Designing a minibinder against anthranilate synthase component 2

The target is anthranilate synthase component 2, which releases ammonia from glutamine for tryptophan biosynthesis.

Target sequence: MTDDLGHGIGGRMRENGSVTESQRAPAEFGKRLIKCLVVDNYDSFTYNLVQFLGELGAELSVVRNDQATVDALLDTAPDRVVVSPGPCTPDDAGVSLEAMRRFPEAGIPTLGVCLGHQSLAQAFGGKVVRHVPVHGKTSPITHDGRGVYLGLPQDLTVGRYHSLVVAEDELPDCFEVAARGGDVIMGIRHRELPVEGVQFHPESVLTEHGMAMLAAFLAA

The site is a largely nonpolar patch of helix bordered by loops, and facing it is a helical minibinder of 63 residues.

Starting binder sequence: GINMSRKMLLLYFVYLIQNPEAMKEFVEKYGEEEVLKEFKEVAKEFGSEVLFEAFLKALKEIQ

A model of the two together, with the target as the first chain:
């Protein structure tokens, strides 16, 4: 088999002090396509995100935020879930809040992008607040070198398209701040569940190493 | 050599760093020299020497 790489796709998670591990079957990596569900928040960037994930070998299912229940989506047994950017707030983004909670609780690695990141924070009790609008600008970020940042240099440049941010002073204790651009939270990761969010756009041409970040998510 | 696109190799590169048993099997299958050559090229293409250093560290830890 030309694609026989010995191990399947799985979320390999080790949590300090926890008896729970995500026992995704890494031995099956590369033997079958990664099924990646994208919850689309009616966003113009979703196509780029889907294209990048597909180029990395994922089998994509794209469902708008109001076209299915999370119960129905769980029944499709995705290997990974991405909640897309979008123009709304988390309160107006259909199943996005529920998805950012329930897929990781089921052990399915989940990534929230921009609106999805905001939905992640809010789903666990965080607050999303106004920020001076940023459209098509870049910022350097610092990061913790884990998750989507595995093996990436510091001060890498990311593309930003948002008018809302996650408030740091009300960030729930279940999250760690995984990346920052100045005083803005640019990434969060749940300490126990297999979920993280990014405020920036890894699918943007303005983001350095965005393909590597998505590869790290799919390989988690 | 390894018959994968550069983007698929990037996915494997990141996966193997995190998975020592998979790395042992991959290196056994393709040979250490070929694996190092391919992943050095992947790191150059995606501009990340830090990623290649992480791979070297992980490779040493399985020996």
């Amino acid at each position: 088999m030309t694609d026989d790489l010995g191990h399947g796709i799985g979320g390999r998670m080790r949590e300090n002090g926890s008896v729970t591990e995500s026992q995704r079957a890494p031995a099956e990596f590369g033997k079958r396509l990664i099924k990646c569900l994208v919850v689309d928040n009616y966003d113009s960037f979703t196509y780029n995100l889907v294209q990048f994930l597909g180029e990395l070998g994922a089998e994509l299912s794209v469902v708008r935020n109001d076209q299915a229940t999370v119960d129905a989506l769980l029944d499709t047994a995705p290997d990974r879930v991405v909640v897309s950017p979008g123009p709304c707030t988390p309160d107006d983004a259909g199943v996005s809040l529920e998805a950012m909670r329930r897929f990781p609780e089921a052990g399915i690695p989940t990534l929230g992008v921009c609106l999805g990141h905001q939905s992640l924070a809010q789903a666990f009790g965080g607050k999303v607040v106004r920020h001076v609008p940023v459209h098509g600008k870049t910022s350097p970020i610092t990061h913790d070198g884990r998750g989507v940042y595995l093996g990436l240099p510091q001060d890498l440049t990311v593309g930003r398209y948002h008018s809302l941010v996650v408030a740091e002073d009300e960030l729930p204790d279940c999250f760690e701040v995984a990346a920052r651009g100045g005083d803005v939270i640019m990434g969060i990761r749940h300490r126990e569940l297999p979920v993280e969010g990014v405020q920036f756009h890894p699918e943007s041409v303005l983001t350095e190493h965005g393909m590597a970040m998505l590869a790290a998510f799919l390989a988690a | 050599g390894i018959n994968m696109s550069r983007k698929m190799l990037l996915l494997y590169f990141v996966y193997l760093i995190q998975n020592p048993e998979a790395m042992k099997e991959f290196v056994e299958k393709y040979g250490e020299e070929e694996v190092l050559k391919e992943f050095k090229e992947v790191a150059k293409e995606f501009g990340s020497e830090v990623l290649f250093e992480a791979f070297l560290k992980a490779l040493k830890e399985i020996q």

Every structure and binding outcome here comes from computation, and none from measurement. Mutations are always in the binder, and the residues they contact are the target's. Each variant is built on and compared with the current lead, initially the starting design.

Q: L11, in the binder's first helix, rests against target F29, A215, L218 and A219. What does L11H do?

A: Computed binding goes down, and the variant cannot be placed reliably. Histidine is probably too polar for these hydrophobic neighbors.

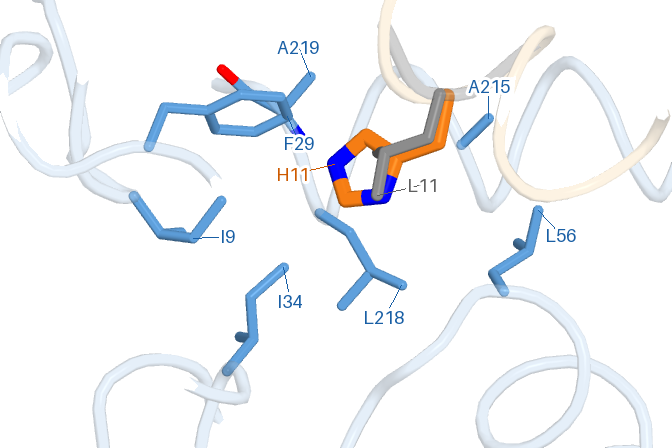
L11H near target F29, A215 and L218, with the old side chain gray, the new one orange and target residues blue. Only one of the repeated predictions is pictured each time, with dashes for its possible hydrogen bonds; the discussion ignores those that don't recur across predictions.

Q: What about L11W+Q18A, which enlarges that leucine and trims a glutamine touching target L150?

A: The pair is predicted to be deleterious, with no dependable pose. Tryptophan may be too bulky, though Q18A could contribute.

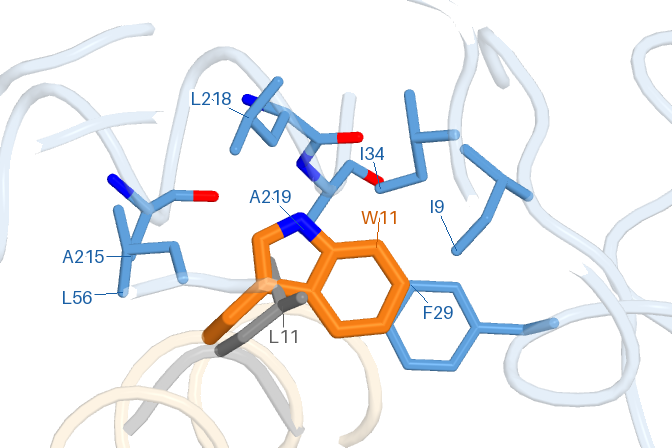
L11W among target F29, A215 and L218.

Q: Binder N3 has no steady contact, and M8 grazes target L56 and G57. How does N3E+M8S fare?

A: Predicted binding is improved, making this the current lead. S8 hydrogen-bonds to the target's G30 backbone, while E3 stays free. The binder shifts: K7 loses its salt bridge to target E55 but reaches G57, and binder V50 and L51 meet target H209 and A212, respectively. The smaller serine may permit this reseating.

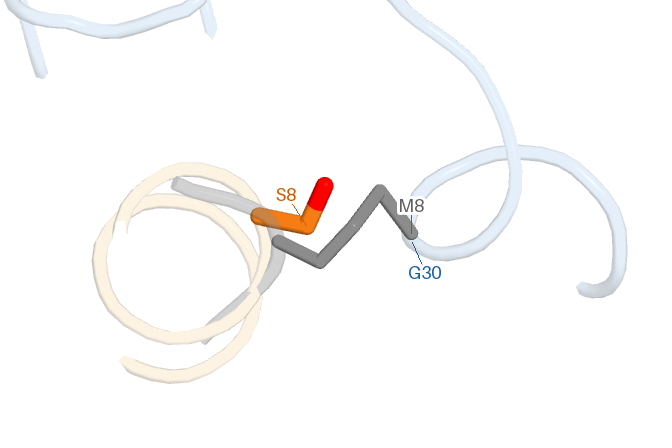
M8S beside target G30.

Q: S8 bonds to target G30, L11 and Y12 share target F29, and S48 skims target M211 and A212. What follows from S8E+L11D+Y12R+S48A?

A: Computed binding goes down sharply, leaving no trustworthy pose. Burying aspartate's charge at position 11 is a plausible cause, but it is not isolated.

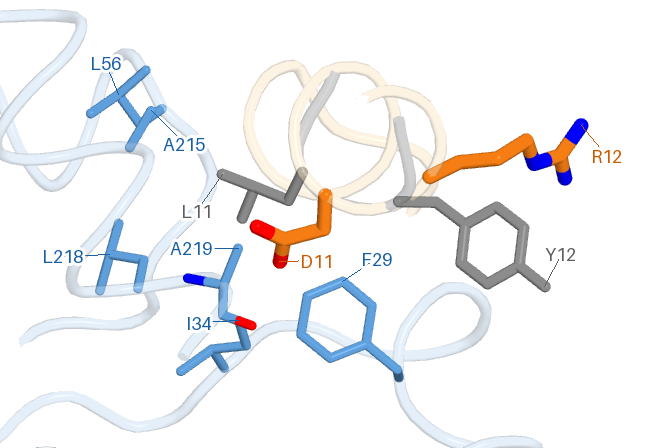
L11D+Y12R near target F29, A215 and L218.

Q: What if S48V alone replaces that loop serine, which only brushes target M211 and A212?

A: Computed binding goes up greatly, and this becomes the current lead. V48 packs against both residues, and binder L51 gains target G151 as the pose adjusts. Valine likely supplies nonpolar surface that serine lacks.

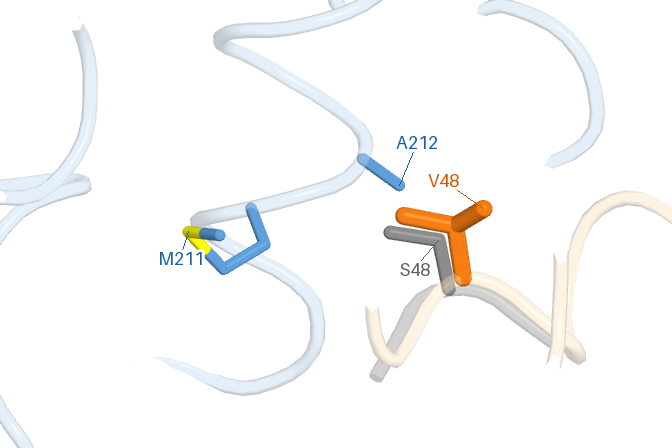
S48V beside target M211 and A212.

Q: K7 bonds to the target's G54 backbone, L11 and Y12 touch target F29, and F46 grazes target E55 and M211. What does K7Y+L11V+Y12W+F46Y do?

A: Predicted binding is greatly reduced, and the placement is uncertain. Valine may underfill the space at 11, or the larger rings may crowd the interface.

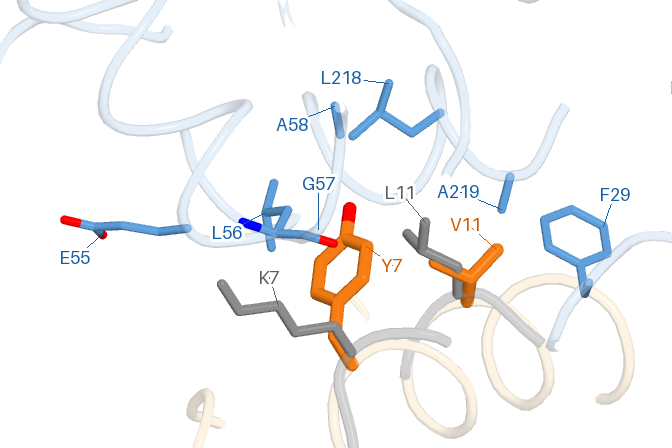
K7Y+L11V near target F29, E55 and L218.

Q: Binder E3 has no lasting target contact. Does reverting it with E3N matter?

A: The mutation is predicted to be about neutral and is not kept. The pose shifts, but N3 also stays free. This points to M8S as the useful half of the earlier pair.

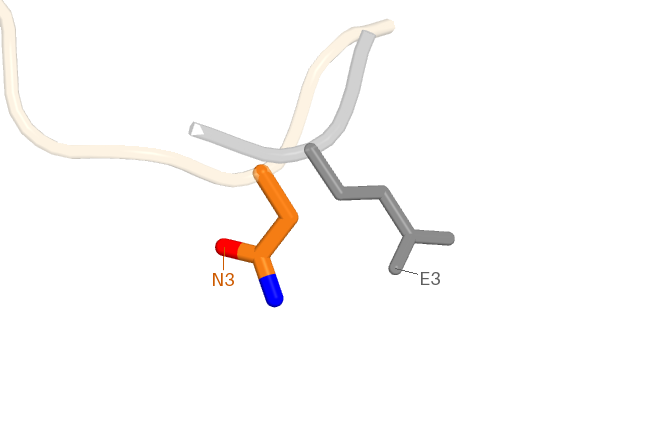
E3N, with no target residue close enough to draw.

Q: V48 sits against target M211 and A212. What happens with V48F?

A: Computed binding goes down. The ring also reaches target A215, but binder L51 leaves A212 and binder K7 loses its backbone hydrogen bond. The extra bulk seems to displace other contacts.

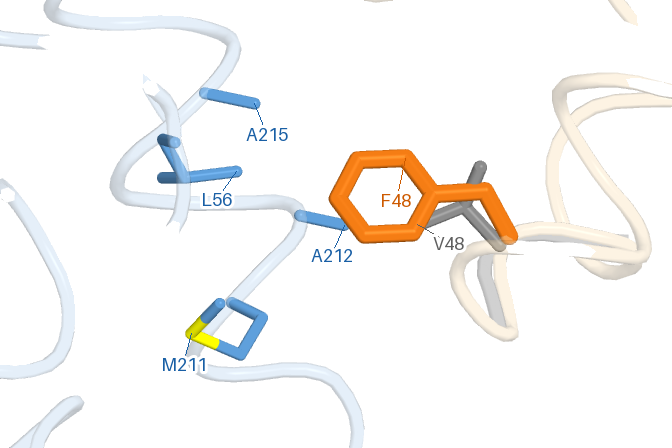
V48F near target M211, A212 and A215.

Q: L11 and V14 share target A215, Q18 touches target L150, and V50 meets target L152 and H209. How does L11I+V14R+Q18M+V50L fare?

A: The set is predicted to be strongly deleterious, and no reliable pose emerges. Arginine at 14 may be too long and charged for the alanines opposite, though any of the mutations could contribute.

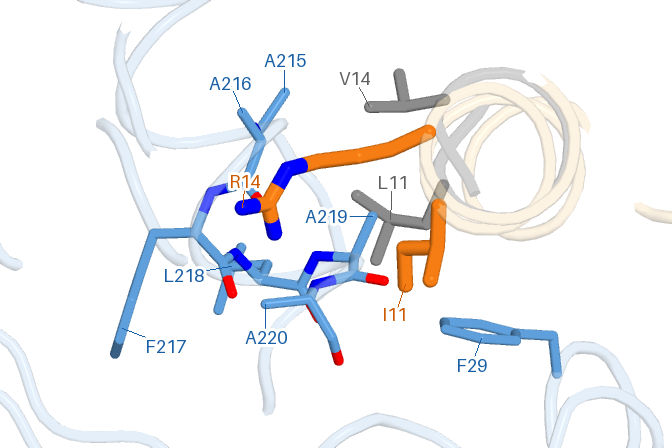
L11I+V14R near target F29, A215 and A216.

Q: S8 now only brushes target G30. What does S8T change?

A: Predicted binding is essentially unchanged, so serine stays. Threonine rests more fully on G30, and either small hydroxyl side chain appears acceptable.

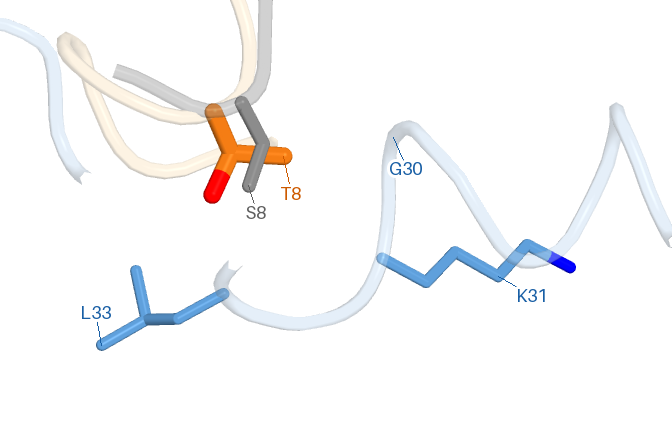
S8T near target G30, K31 and L33.

Q: V14 covers target A215, A216 and A219, and V48 covers target M211 and A212. What about V14F+V48N?

A: Computed binding goes down steeply. In a shifted pose, F14 reaches target L150 and A212, while N48 abandons its partners for target P153. Losing nonpolar packing at 48 likely hurts, and the ring may add strain.

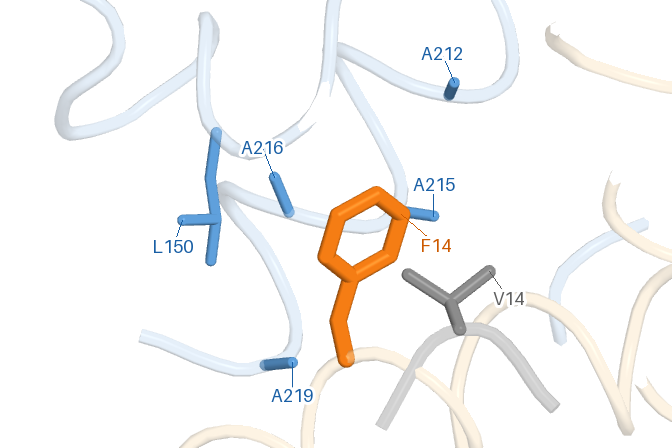
V14F among target L150, A212, A215 and A216.

Q: S8 lies lightly against target G30, and V50 leans on target L152 and H209. What does S8M+V50N do?

A: Predicted binding is reduced. M8 touches target G30, R32 and L33, but N50 loses H209, and binder V14 slips off A215 and A216. Bulk at 8 or polarity at 50 could be responsible.

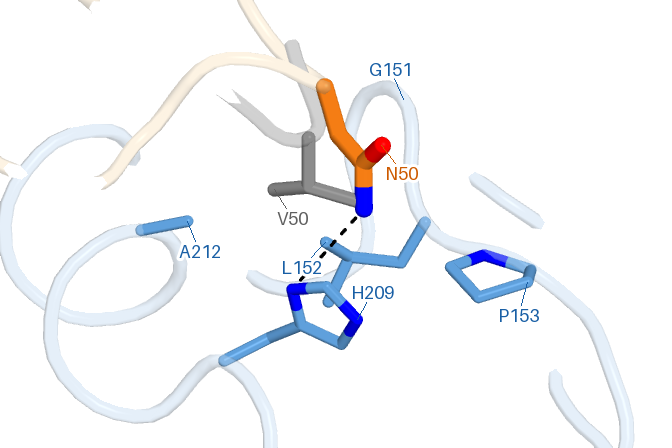
V50N near target L152 and H209.

Q: E3 and F13 lack steady contacts, Q18 touches target L150, and F46 skims target E55 and M211. What comes of E3N+F13S+Q18R+F46I?

A: The combination is predicted to be beneficial and becomes the current lead. R18 keeps L150 and hydrogen-bonds to the backbones of target G147 and A216. N3 and S13 stay free, I46 makes only glancing contact, and binder V14 loses A215 and A216. Arginine's reach toward backbone carbonyls may explain the gain, although it is not tested alone.

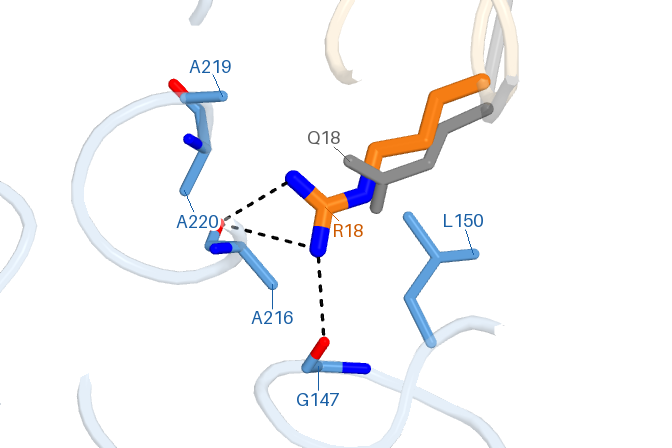
Q18R near target G147, L150 and A216.

Q: L51, in the binder's fourth helix, rests on target A212. How does L51K fare?

A: Predicted binding is severely reduced, with no credible placement. This nonpolar spot probably offers nothing to compensate lysine's charge.

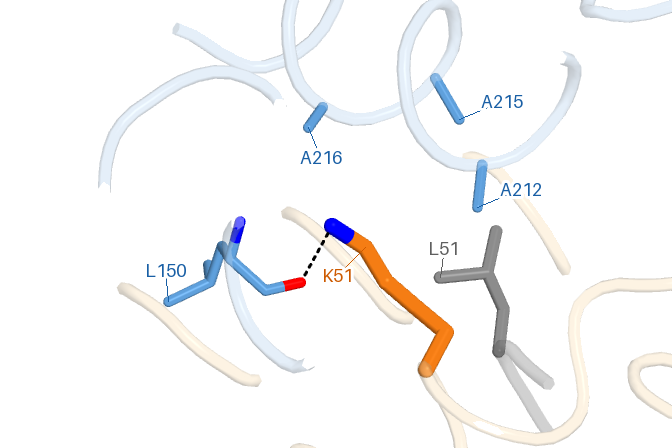
L51K near target L150 and A212.

Q: K7 now bonds to the target's E55 backbone, Y15 lies on target P26 and F29, and V48 and L51 share target A212. What about K7I+Y15F+V48A+L51I?

A: Computed binding goes down a long way. F15 and I51 keep their partners, but I7 retains only target G57, and A48 loses target M211. The losses at 7 and 48 are the likelier causes.

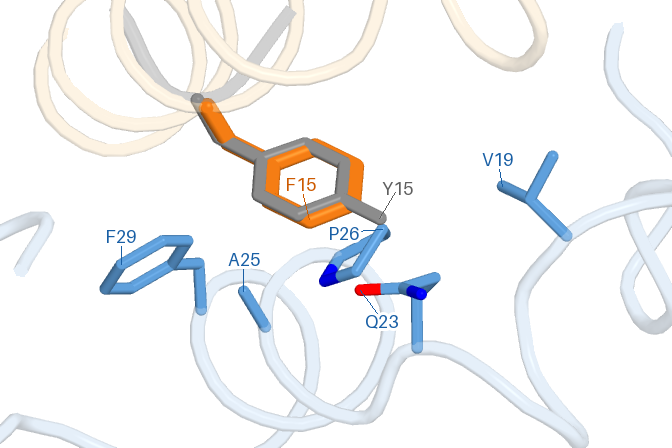
Y15F near target A25, P26 and F29.

Q: With K7 along target E55, L56 and G57, and Y15 on target P26 and F29, what does K7F+Y15I do?

A: This pair is predicted to be highly deleterious, and its pose is unresolved. Phenylalanine cannot replace lysine's hydrogen bond, and isoleucine lacks tyrosine's flat ring, so either may matter.

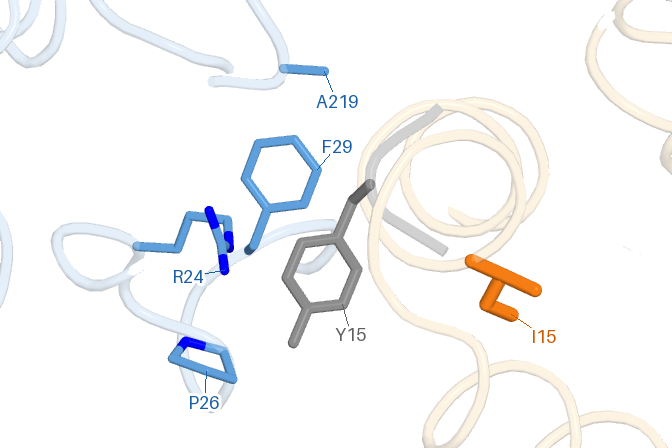
Y15I near target P26 and F29.

Q: Y12 also touches target F29. What happens when Y12A removes its ring?

A: Predicted binding is about unchanged, and tyrosine stays. Alanine makes no steady contact, but binder L11 and Y15 perhaps cover F29 well enough.

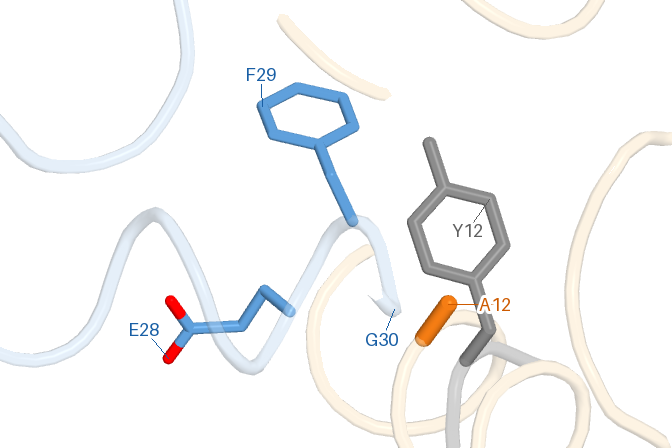
Y12A near target E28, F29 and G30.

Q: L10 just reaches target L56. What is the effect of L10W?

A: Computed binding goes down sharply. W10 hydrogen-bonds to the L56 backbone and packs against target L56 and A215, while binder L11 loses A215. The new contacts may come at the expense of a more valuable one.

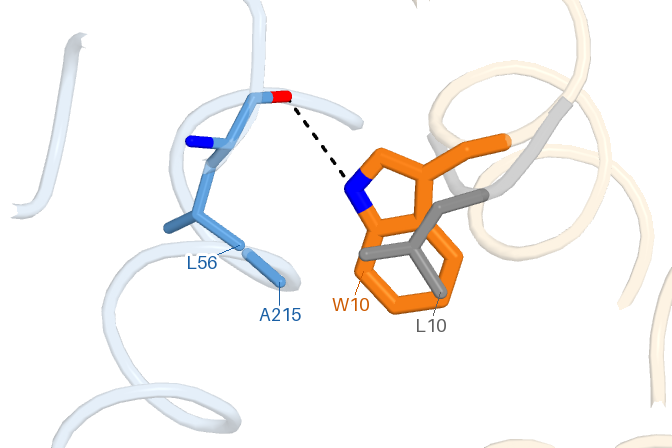
L10W beside target L56 and A215.

The best design overall carries M8S+F13S+Q18R+F46I+S48V, with position 3 back to asparagine. Its predicted binding is greatly improved over the start, and its interface is modelled with confidence.

Final binder sequence: GINMSRKSLLLYSVYLIRNPEAMKEFVEKYGEEEVLKEFKEVAKEIGVEVLFEAFLKALKEIQ

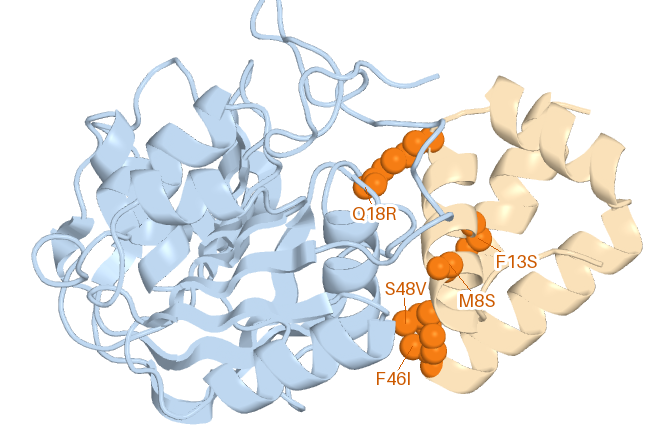
The final complex, with the target pale blue, the binder pale orange and side chains that differ from the start as orange spheres.

What does this target want from a binder? The predictions favor medium-sized nonpolar side chains at the center: L11 against target F29, A215 and L218, V48 against target M211 and A212, and L51 against target A212. Binder V14, Y15 and V50 extend that packing, although they are only varied alongside other mutations.

At the edges, the predictions favor long hydrogen-bond donors that reach the target's backbone, binder K7 and R18, again on evidence from combined mutations. A small serine or threonine suits binder position 8, while position 3 and the ring at 12 seem to matter little. They argue against polar or charged residues at 11, 48 and 51, and against large rings at 10 and 48, even when those rings add contacts.